# Antibody Fv variants against a bacterial ABM domain-containing protein

Target, a bacterial ABM domain-containing protein: MIALVVTINIKPGFKDQFMASMMGDARGSNNDEPGCLRFDVLQDNEDENQIHLYEIYKDDAAVEAHRNAPHYVKWREECKDWFATENVRRLATPVYPPPEKWEKRAPVD

Starting Fv, with heavy and light chains each numbered sequentially: VH: QVQLVQSGAEVKKPGASVKVSCKAFGYTFTIHIIHWVRQAPGQGLEWVGWISPKSATTNYAQKFQGRVTMTRDTSISTAYMELSRLRSDDTAVYYCARYHVLNYNLDIWGQGTMVTVSS VL: DIQMTQSPSSVSASVGDRVTIACRASESIDGDLNWYQQRPGKAPQLLIYAAYKLQSGVPSRFSGSGSGTDFTLTINSLQPEDFATYYCQQVYYSKTTFGGGTKLEIK

Backbone model:
């Protein structure tokens, strides 16, 4: 199991467009990727133009499947000019809860 | 300390199969995809495919689909590439390489395995 | 499949020269391009990833630039150990492809 933790700084003035597109990627990842166990979009409480992603994949092949998914490709193309800075990405191994306690989240609208 | 060590050179006849091994040292084998890349004498690099050591999921270049099989044995931290129905133009050095899933790069390469297919 | 075209196919230069190697993608790959160095008889080694980021241990005389379809590897103040073949690689798709290579010969 692999966790991907991402911090995104949205270019000022593009928050609404970015978030609309981000929901497409989040919904697609959660609902349409068997190997994506979590895809959470979190609003930073101090910077309105900063969001955090918390993503859990069953393995490295599932991470590769995500970057080839239609909803990710669409999101990447739509948002490419709306990043204020390079995204910060961290790869991590889930330690708690233990791997056998994870279930894929049910589809969410 | 981190390294990939490949099996020795092989000489094969057309129509045979070859199986190349790639043993990982110095890191957790199951958390990095392994790519296979070949290089014919005097030629450039050609991607063959990749395998996830965790799940055994594979992705092959179209050119090799139906002729290549990638496997692994996690108990000995070893990946394998088998190429069947060999032809003389399969003569190449075959490399394994460790993939970094965040940086999308091949950061550690094996020493290469020369496979010669003599007609 | 994305085709990666490198130019020139070979170049001769003197120690201390500035050398530029080009790589062109058949379609936009954003910044998802790597550069590798391969010395004669050796395995390739990662130099640059994400078009411009130096791999750990790579000398600062190497730099990369570009986005979209046109990318450049630059070596400032060429050293004797830079005699090698250089390959670009697109990683925009999981089905990755390499350029044809540029052989750098030092006079």
């Amino acid at each position: 199991m692999i966790a991907l933790v991402v911090t995104i700084n949205i270019k000022p003035g593009f928050k609404d467009q970015f978030m609309a597109s981000m929901m497409g990627d989040a919904r697609g990842s959660n609902n349409d990727e068997p190997g994506c166990l979590r895809f959470d979009v979190l609003q930073d409480n101090e910077d309105e133009n900063q969001i955090h992603l918390y993503e859990i994949y069953k393995d490295d092949a599932a991470v590769e499947a995500h970057r080839n998914a239609p909803h990710y490709v669409k999101w990447r193309e739509e948002c490419k000019d709306w990043f204020a800075t390079e995204n910060v990405r961290r790869l991590a191994t889930p330690v708690y809860p233990p791997p056998e306690k994870w279930e894929k989240r049910a589809p969410v609208d | 300390q981190v390294q990939l060590v490949q099996s020795g050179a092989e000489v094969k006849k057309p129509g045979a199969s070859v199986k190349v091994s790639c043993k990982a040292f110095g890191y957790t084998f199951t958390i990095h995809i392994i790519h296979w890349v070949r290089q014919a004498p005097g030629q450039g690099l050609e991607w063959v495919g990749w395998i996830s050591p965790k799940s055994a999921t594979t992705n092959y270049a179209q050119k090799f689909q139906g002729r290549v099989t990638m496997t692994r044995d996690t108990s000995i931290s070893t990946a394998y590439m088998e190429l069947s129905r060999l032809r003389s133009d399969d003569t190449a050095v075959y490399y394994c390489a460790r993939y970094h899933v965040l940086n999308y790069n091949l950061d550690i390469w094996g020493q290469g395995t020369m496979v010669t297919v003599s007609s | 499949d994305i085709q990666m075209t490198q130019s020139p196919s070979s170049v001769s230069a003197s120690v201390g020269d500035r050398v530029t190697i080009a790589c062109r993608a058949s379609e936009s790959i954003d910044g998802d391009l790597n550069w590798y160095q391969q010395r004669p008889g050796k395995a390739p080694q990662l130099l640059i990833y994400a078009a411009y980021k130096l791999q750990s241990g790579v000398p600062s005389r190497f730099s990369g630039s570009g986005s979209g379809t046109d990318f450049t590897l630059t070596i400032n103040s060429l050293q004797p150990e830079d005699f090698a073949t250089y390959y670009c690689q697109q990683v925009y798709y999981s089905k990755t492809t390499f350029g044809g290579g540029t052989k750098l010969e030092i006079k």

All structures and outcomes described here were computed, and none was measured in an experiment.

## 1. Heavy Y104D

Heavy Y104, in CDR-H3, lay against target R67 and hydrogen-bonded to target R89. With aspartate there, predicted binding was far weaker, and the starting design remained the incumbent. The candidate could not be placed reliably on the target. Its negative charge might have suited the arginines, but losing the long side chain probably mattered more.

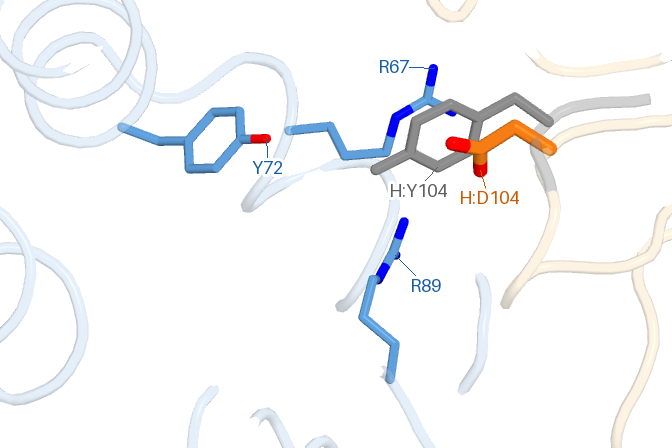
Heavy Y104D beside target R67, Y72 and R89, with the old side chain gray, the new one orange and target residues blue. Here and below, any dashes link polar atoms that lie close in one sampled model; the text goes by what most predictions agree on, which may be fewer bonds.

## 2. Light V91I

Light V91, in CDR-L3, hydrogen-bonded to target R67 through its backbone. Isoleucine left predicted binding essentially unchanged and was not kept. The bond persisted, as suits a contact that needs no particular side chain. Target R67 also gained a hydrogen bond from heavy Y99 and a salt bridge from light D32, without evident benefit.

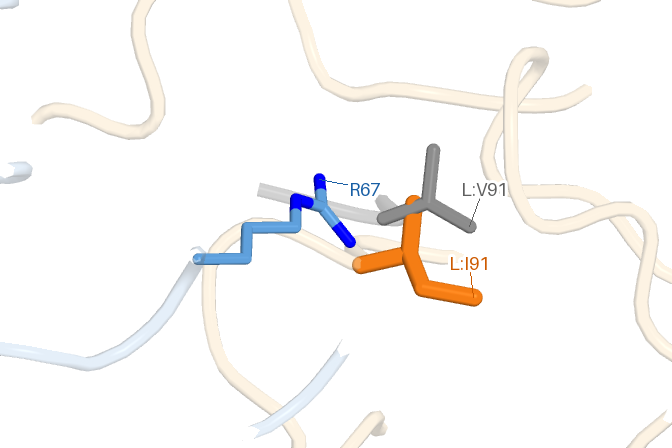
Light V91I next to target R67.

## 3. Heavy S52L

In CDR-H2, heavy S52 formed a hydrogen bond with target D60. The leucine candidate came out behind in the prediction and was dropped. Its binding geometry was uncertain, but leucine has no hydroxyl to offer the carboxylate, and its bulk may have crowded this spot.

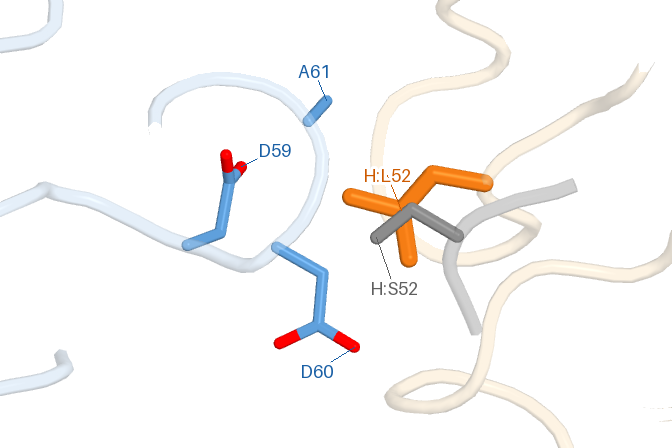
Heavy S52L with target D59, D60 and A61.

## 4. Heavy V101L

Heavy V101, in CDR-H3, made hydrophobic contact with target V63, on a helix, and target L91, on a strand. The modelled interaction got stronger with leucine, and this candidate became the incumbent. Heavy L101 kept both contacts and also reached target D60, suggesting that the extra carbon filled the space between helix and strand more completely.

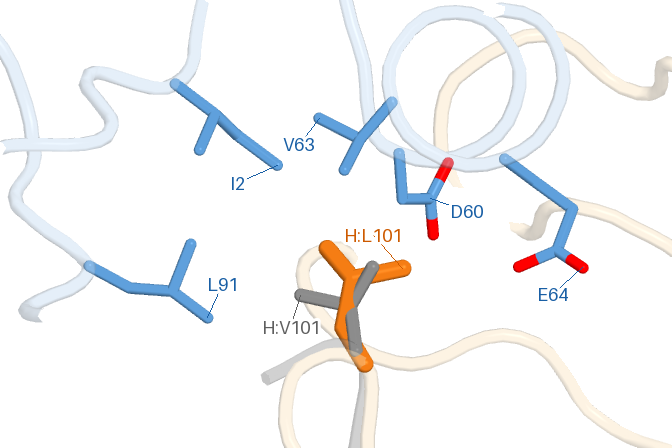
Heavy V101L among target I2, D60, V63, E64 and L91.

## 5. Heavy L101W

Tryptophan replaced heavy L101, which touched target D60, V63 and L91. This candidate was expected to be a much weaker binder, so leucine stayed. No dependable bound arrangement emerged. The rigid indole was plausibly too large for a space that had accommodated valine and leucine.

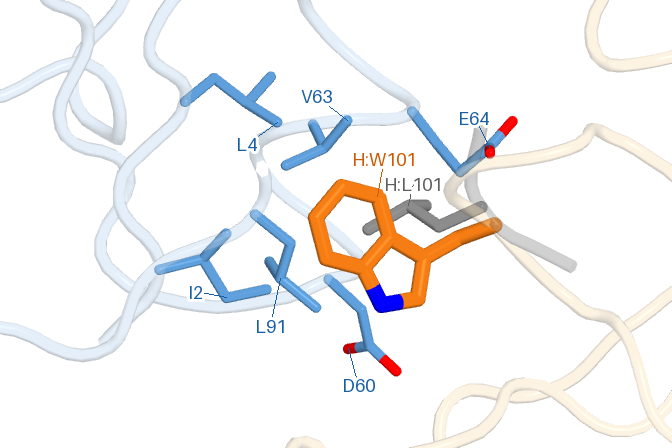
Heavy L101W among target I2, L4, D60, V63, E64 and L91.

## 6. Light S94G

Light S94, in CDR-L3, rested against target E64, hydrogen-bonded to it and to target N68, and also bonded to N68 through its backbone. Glycine was predicted to improve binding and was carried forward. Only the backbone bond survived at this position. Elsewhere, light D32 gained a salt bridge to target R67, and light Y92 lost contact with target R76. Glycine may have let the loop settle differently, though the contacts did not clearly explain the gain.

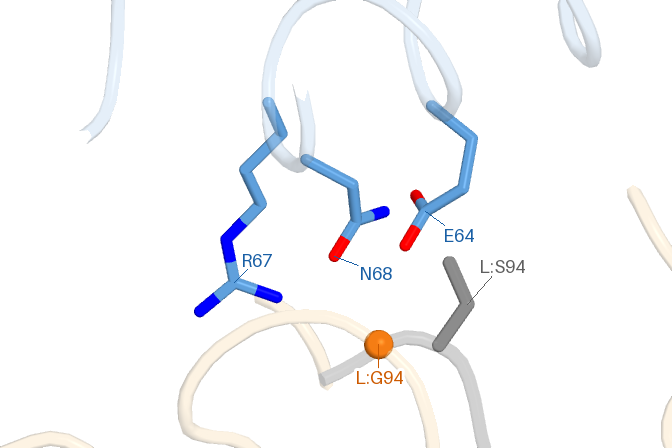
Light S94G near target E64, R67 and N68.

## 7. Heavy I31N + light Y93L

Heavy I31, in CDR-H1, only grazed target D60, while light Y93, in CDR-L3, lay against target Y72, V73 and R76. The double mutation came out ahead in the prediction, and both changes entered the incumbent.

Each new residue had the same partners as its predecessor. Heavy L101 and L102 gained contact with target E64 and R90, respectively, and light Y52 hydrogen-bonded to target E86. Light D30 no longer sat near the like charge of target E77, while backbone bonds from heavy I33 to target D60 and light G94 to target N68 disappeared. A broad readjustment may have helped, but neither mutation could be credited alone.

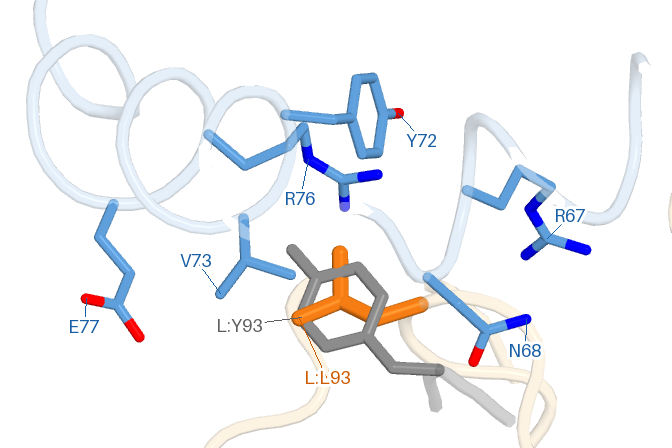
Light Y93L with target R67, N68, Y72, V73, R76 and E77.

## 8. Heavy Y104R

Heavy Y104 still contacted target R67 and hydrogen-bonded to target R89. Arginine finished level with the incumbent in the prediction, and tyrosine was retained. Heavy R104 lay along target R67, despite bringing positive charge near it and target R76. The backbone bond to target R67 now came from heavy L101 instead of light V91. Together with the aspartate result, this suggested that reach mattered more here than charge.

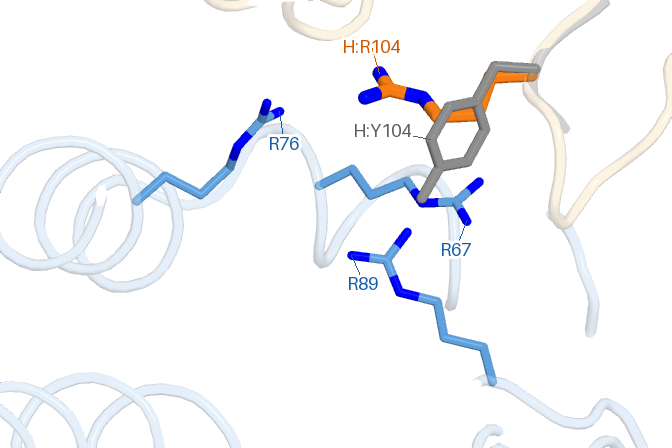
Heavy Y104R beside target R67, R76 and R89.

## 9. Heavy T30N

Heavy T30, in CDR-H1, had only marginal contact with target D60. Asparagine made no appreciable difference to the modelled interaction and was set aside. It remained just as peripheral, which probably explained why exchanging these small polar residues mattered so little.

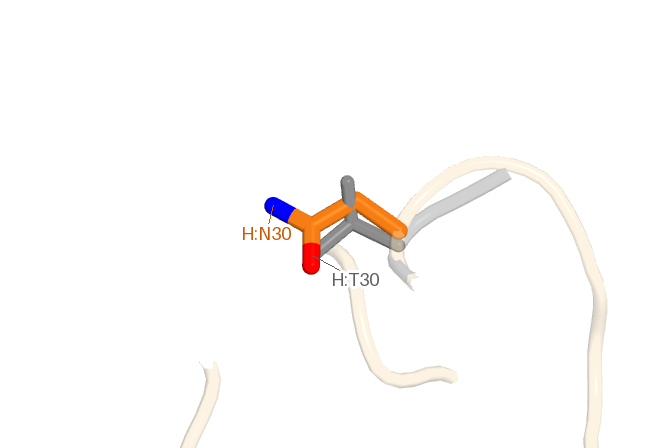
Heavy T30N, with no target residue near enough to be drawn.

## 10. Heavy L101F

In the incumbent, heavy L101 touched target D60, V63, E64 and L91. Phenylalanine was predicted to impair binding severely and was rejected. The ring kept target L91 and reached target I2 but lost the helix contacts, and neighbouring heavy L102 no longer rested against target R89 and R90. As with tryptophan, an aromatic ring seemed to fit this space poorly.

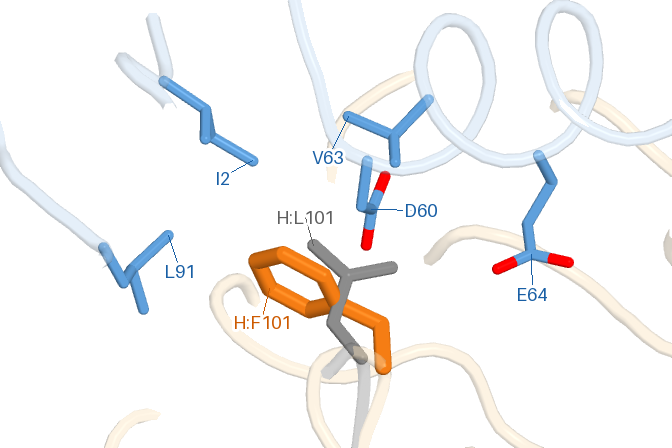
Heavy L101F among target I2, D60, V63, E64 and L91.

## 11. Light K53N

Light K53, in CDR-L2, formed a salt bridge with E86 in a target loop. With asparagine the modelled interaction got weaker, so lysine stayed. Light N53 found no lasting partner, and light Y52 lost its hydrogen bond to target E86. The short, neutral amide apparently lacked the length and charge to hold that glutamate.

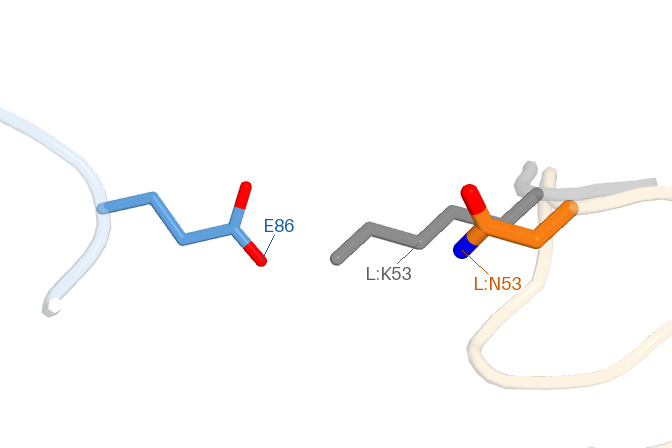
Light K53N near target E86.

## 12. Heavy H32R

Heavy H32, in CDR-H1, merely brushed target D60. Predicted binding was about the same with arginine, and the incumbent stood. Heavy R32 scarcely met the aspartate either and formed no salt bridge, so its charge was presumably poorly placed to help.

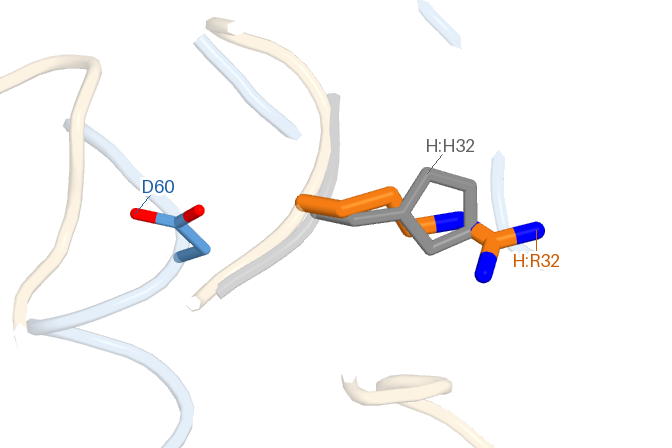
Heavy H32R near target D60.

## 13. Heavy L102D

Heavy L102, in CDR-H3, lay along target R89, R90 and L91, with a backbone hydrogen bond to R89. The aspartate candidate was expected to be a weaker binder and was discarded. It preserved the backbone bond but rested only against target L91. Heavy Y104 gained contact with target R89, while heavy S55 lost its hydrogen bond to target D59. Nonpolar coverage of this strand appeared more useful than an acid near the arginine.

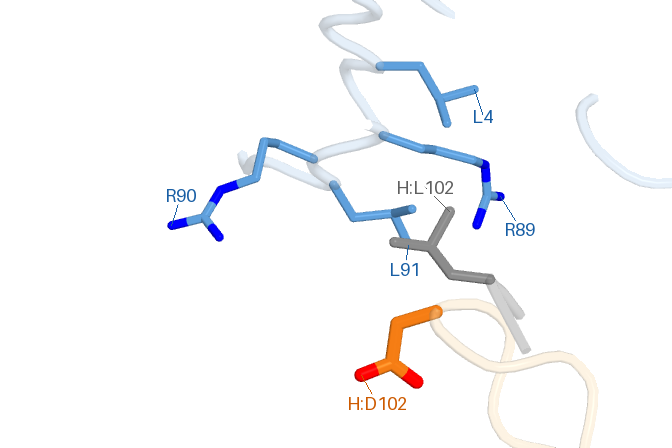
Heavy L102D with target L4, R89, R90 and L91.

## 14. Light K95P

Light K95, in CDR-L3, made only glancing contact with target N68. Predicted binding was stronger with proline, and this candidate became the incumbent. Light P95 had no consistent target contact itself. However, light Y92 regained target R76, and light L93 moved from target Y72 and V73 to N68. Light D30 again approached target E77, and heavy L102 lost target R90. Proline restricts the backbone, so it may have acted indirectly by shaping the loop.

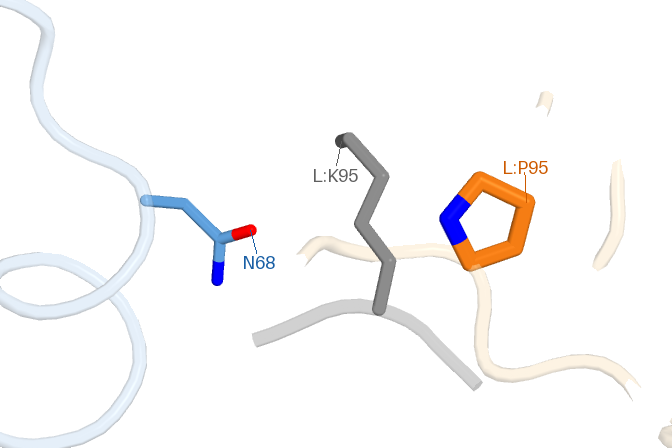
Light K95P near target N68.

## 15. Light G94S

This mutation restored serine at light G94, whose backbone hydrogen-bonded to target N68 in the incumbent. The modelled interaction held steady, and glycine was kept. Serine made the same backbone bond without recovering its earlier side-chain bonds. Glycine's previous advantage may therefore have depended on its neighbours, both of which had since changed.

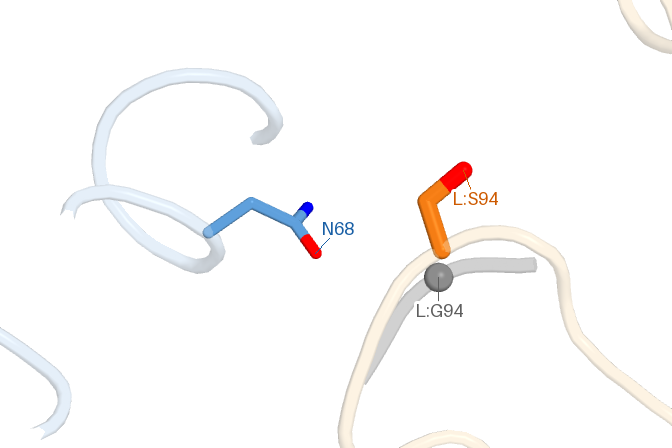
Light G94S next to target N68.

## The final design

The best design overall was candidate 14: VH: QVQLVQSGAEVKKPGASVKVSCKAFGYTFTNHIIHWVRQAPGQGLEWVGWISPKSATTNYAQKFQGRVTMTRDTSISTAYMELSRLRSDDTAVYYCARYHLLNYNLDIWGQGTMVTVSS VL: DIQMTQSPSSVSASVGDRVTIACRASESIDGDLNWYQQRPGKAPQLLIYAAYKLQSGVPSRFSGSGSGTDFTLTINSLQPEDFATYYCQQVYLGPTTFGGGTKLEIK

It carried heavy I31N + V101L and light Y93L + S94G + K95P. Its predicted binding was far stronger than that of the starting design, and its interface was modelled with confidence.

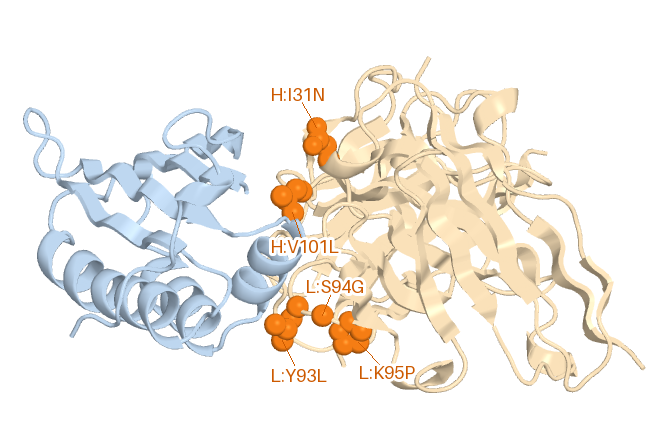
The final complex, with the target pale blue, the binder pale orange and side chains that differ from the start as orange spheres.

## What this target wants from a binder

In CDR-H3, the predictions favored leucine at heavy 101, between target V63 and L91, over smaller valine or bulky aromatics. They also favored a nonpolar residue at heavy 102 and a long side chain at heavy 104 against target R67. Aspartate was disfavored at both, despite the nearby arginines.

Around this core, the preferred models placed small hydroxyl side chains, heavy S52 and S55, at target D60 and D59, with heavy W50 and Y99 against target E64. Light D30 and D32 paired with target R76, light D32 also with target R67, and light K53 with target E86. Of these binder positions, only heavy 52 and light 53 were varied, and the predictions argued against hydrophobic bulk at the former and loss of the long, positive side chain at the latter.

In CDR-L3, they favored proline at light 95 and, in that setting, accepted glycine or serine at light 94, with backbone bonds from light 91 and 94 holding target R67 and N68.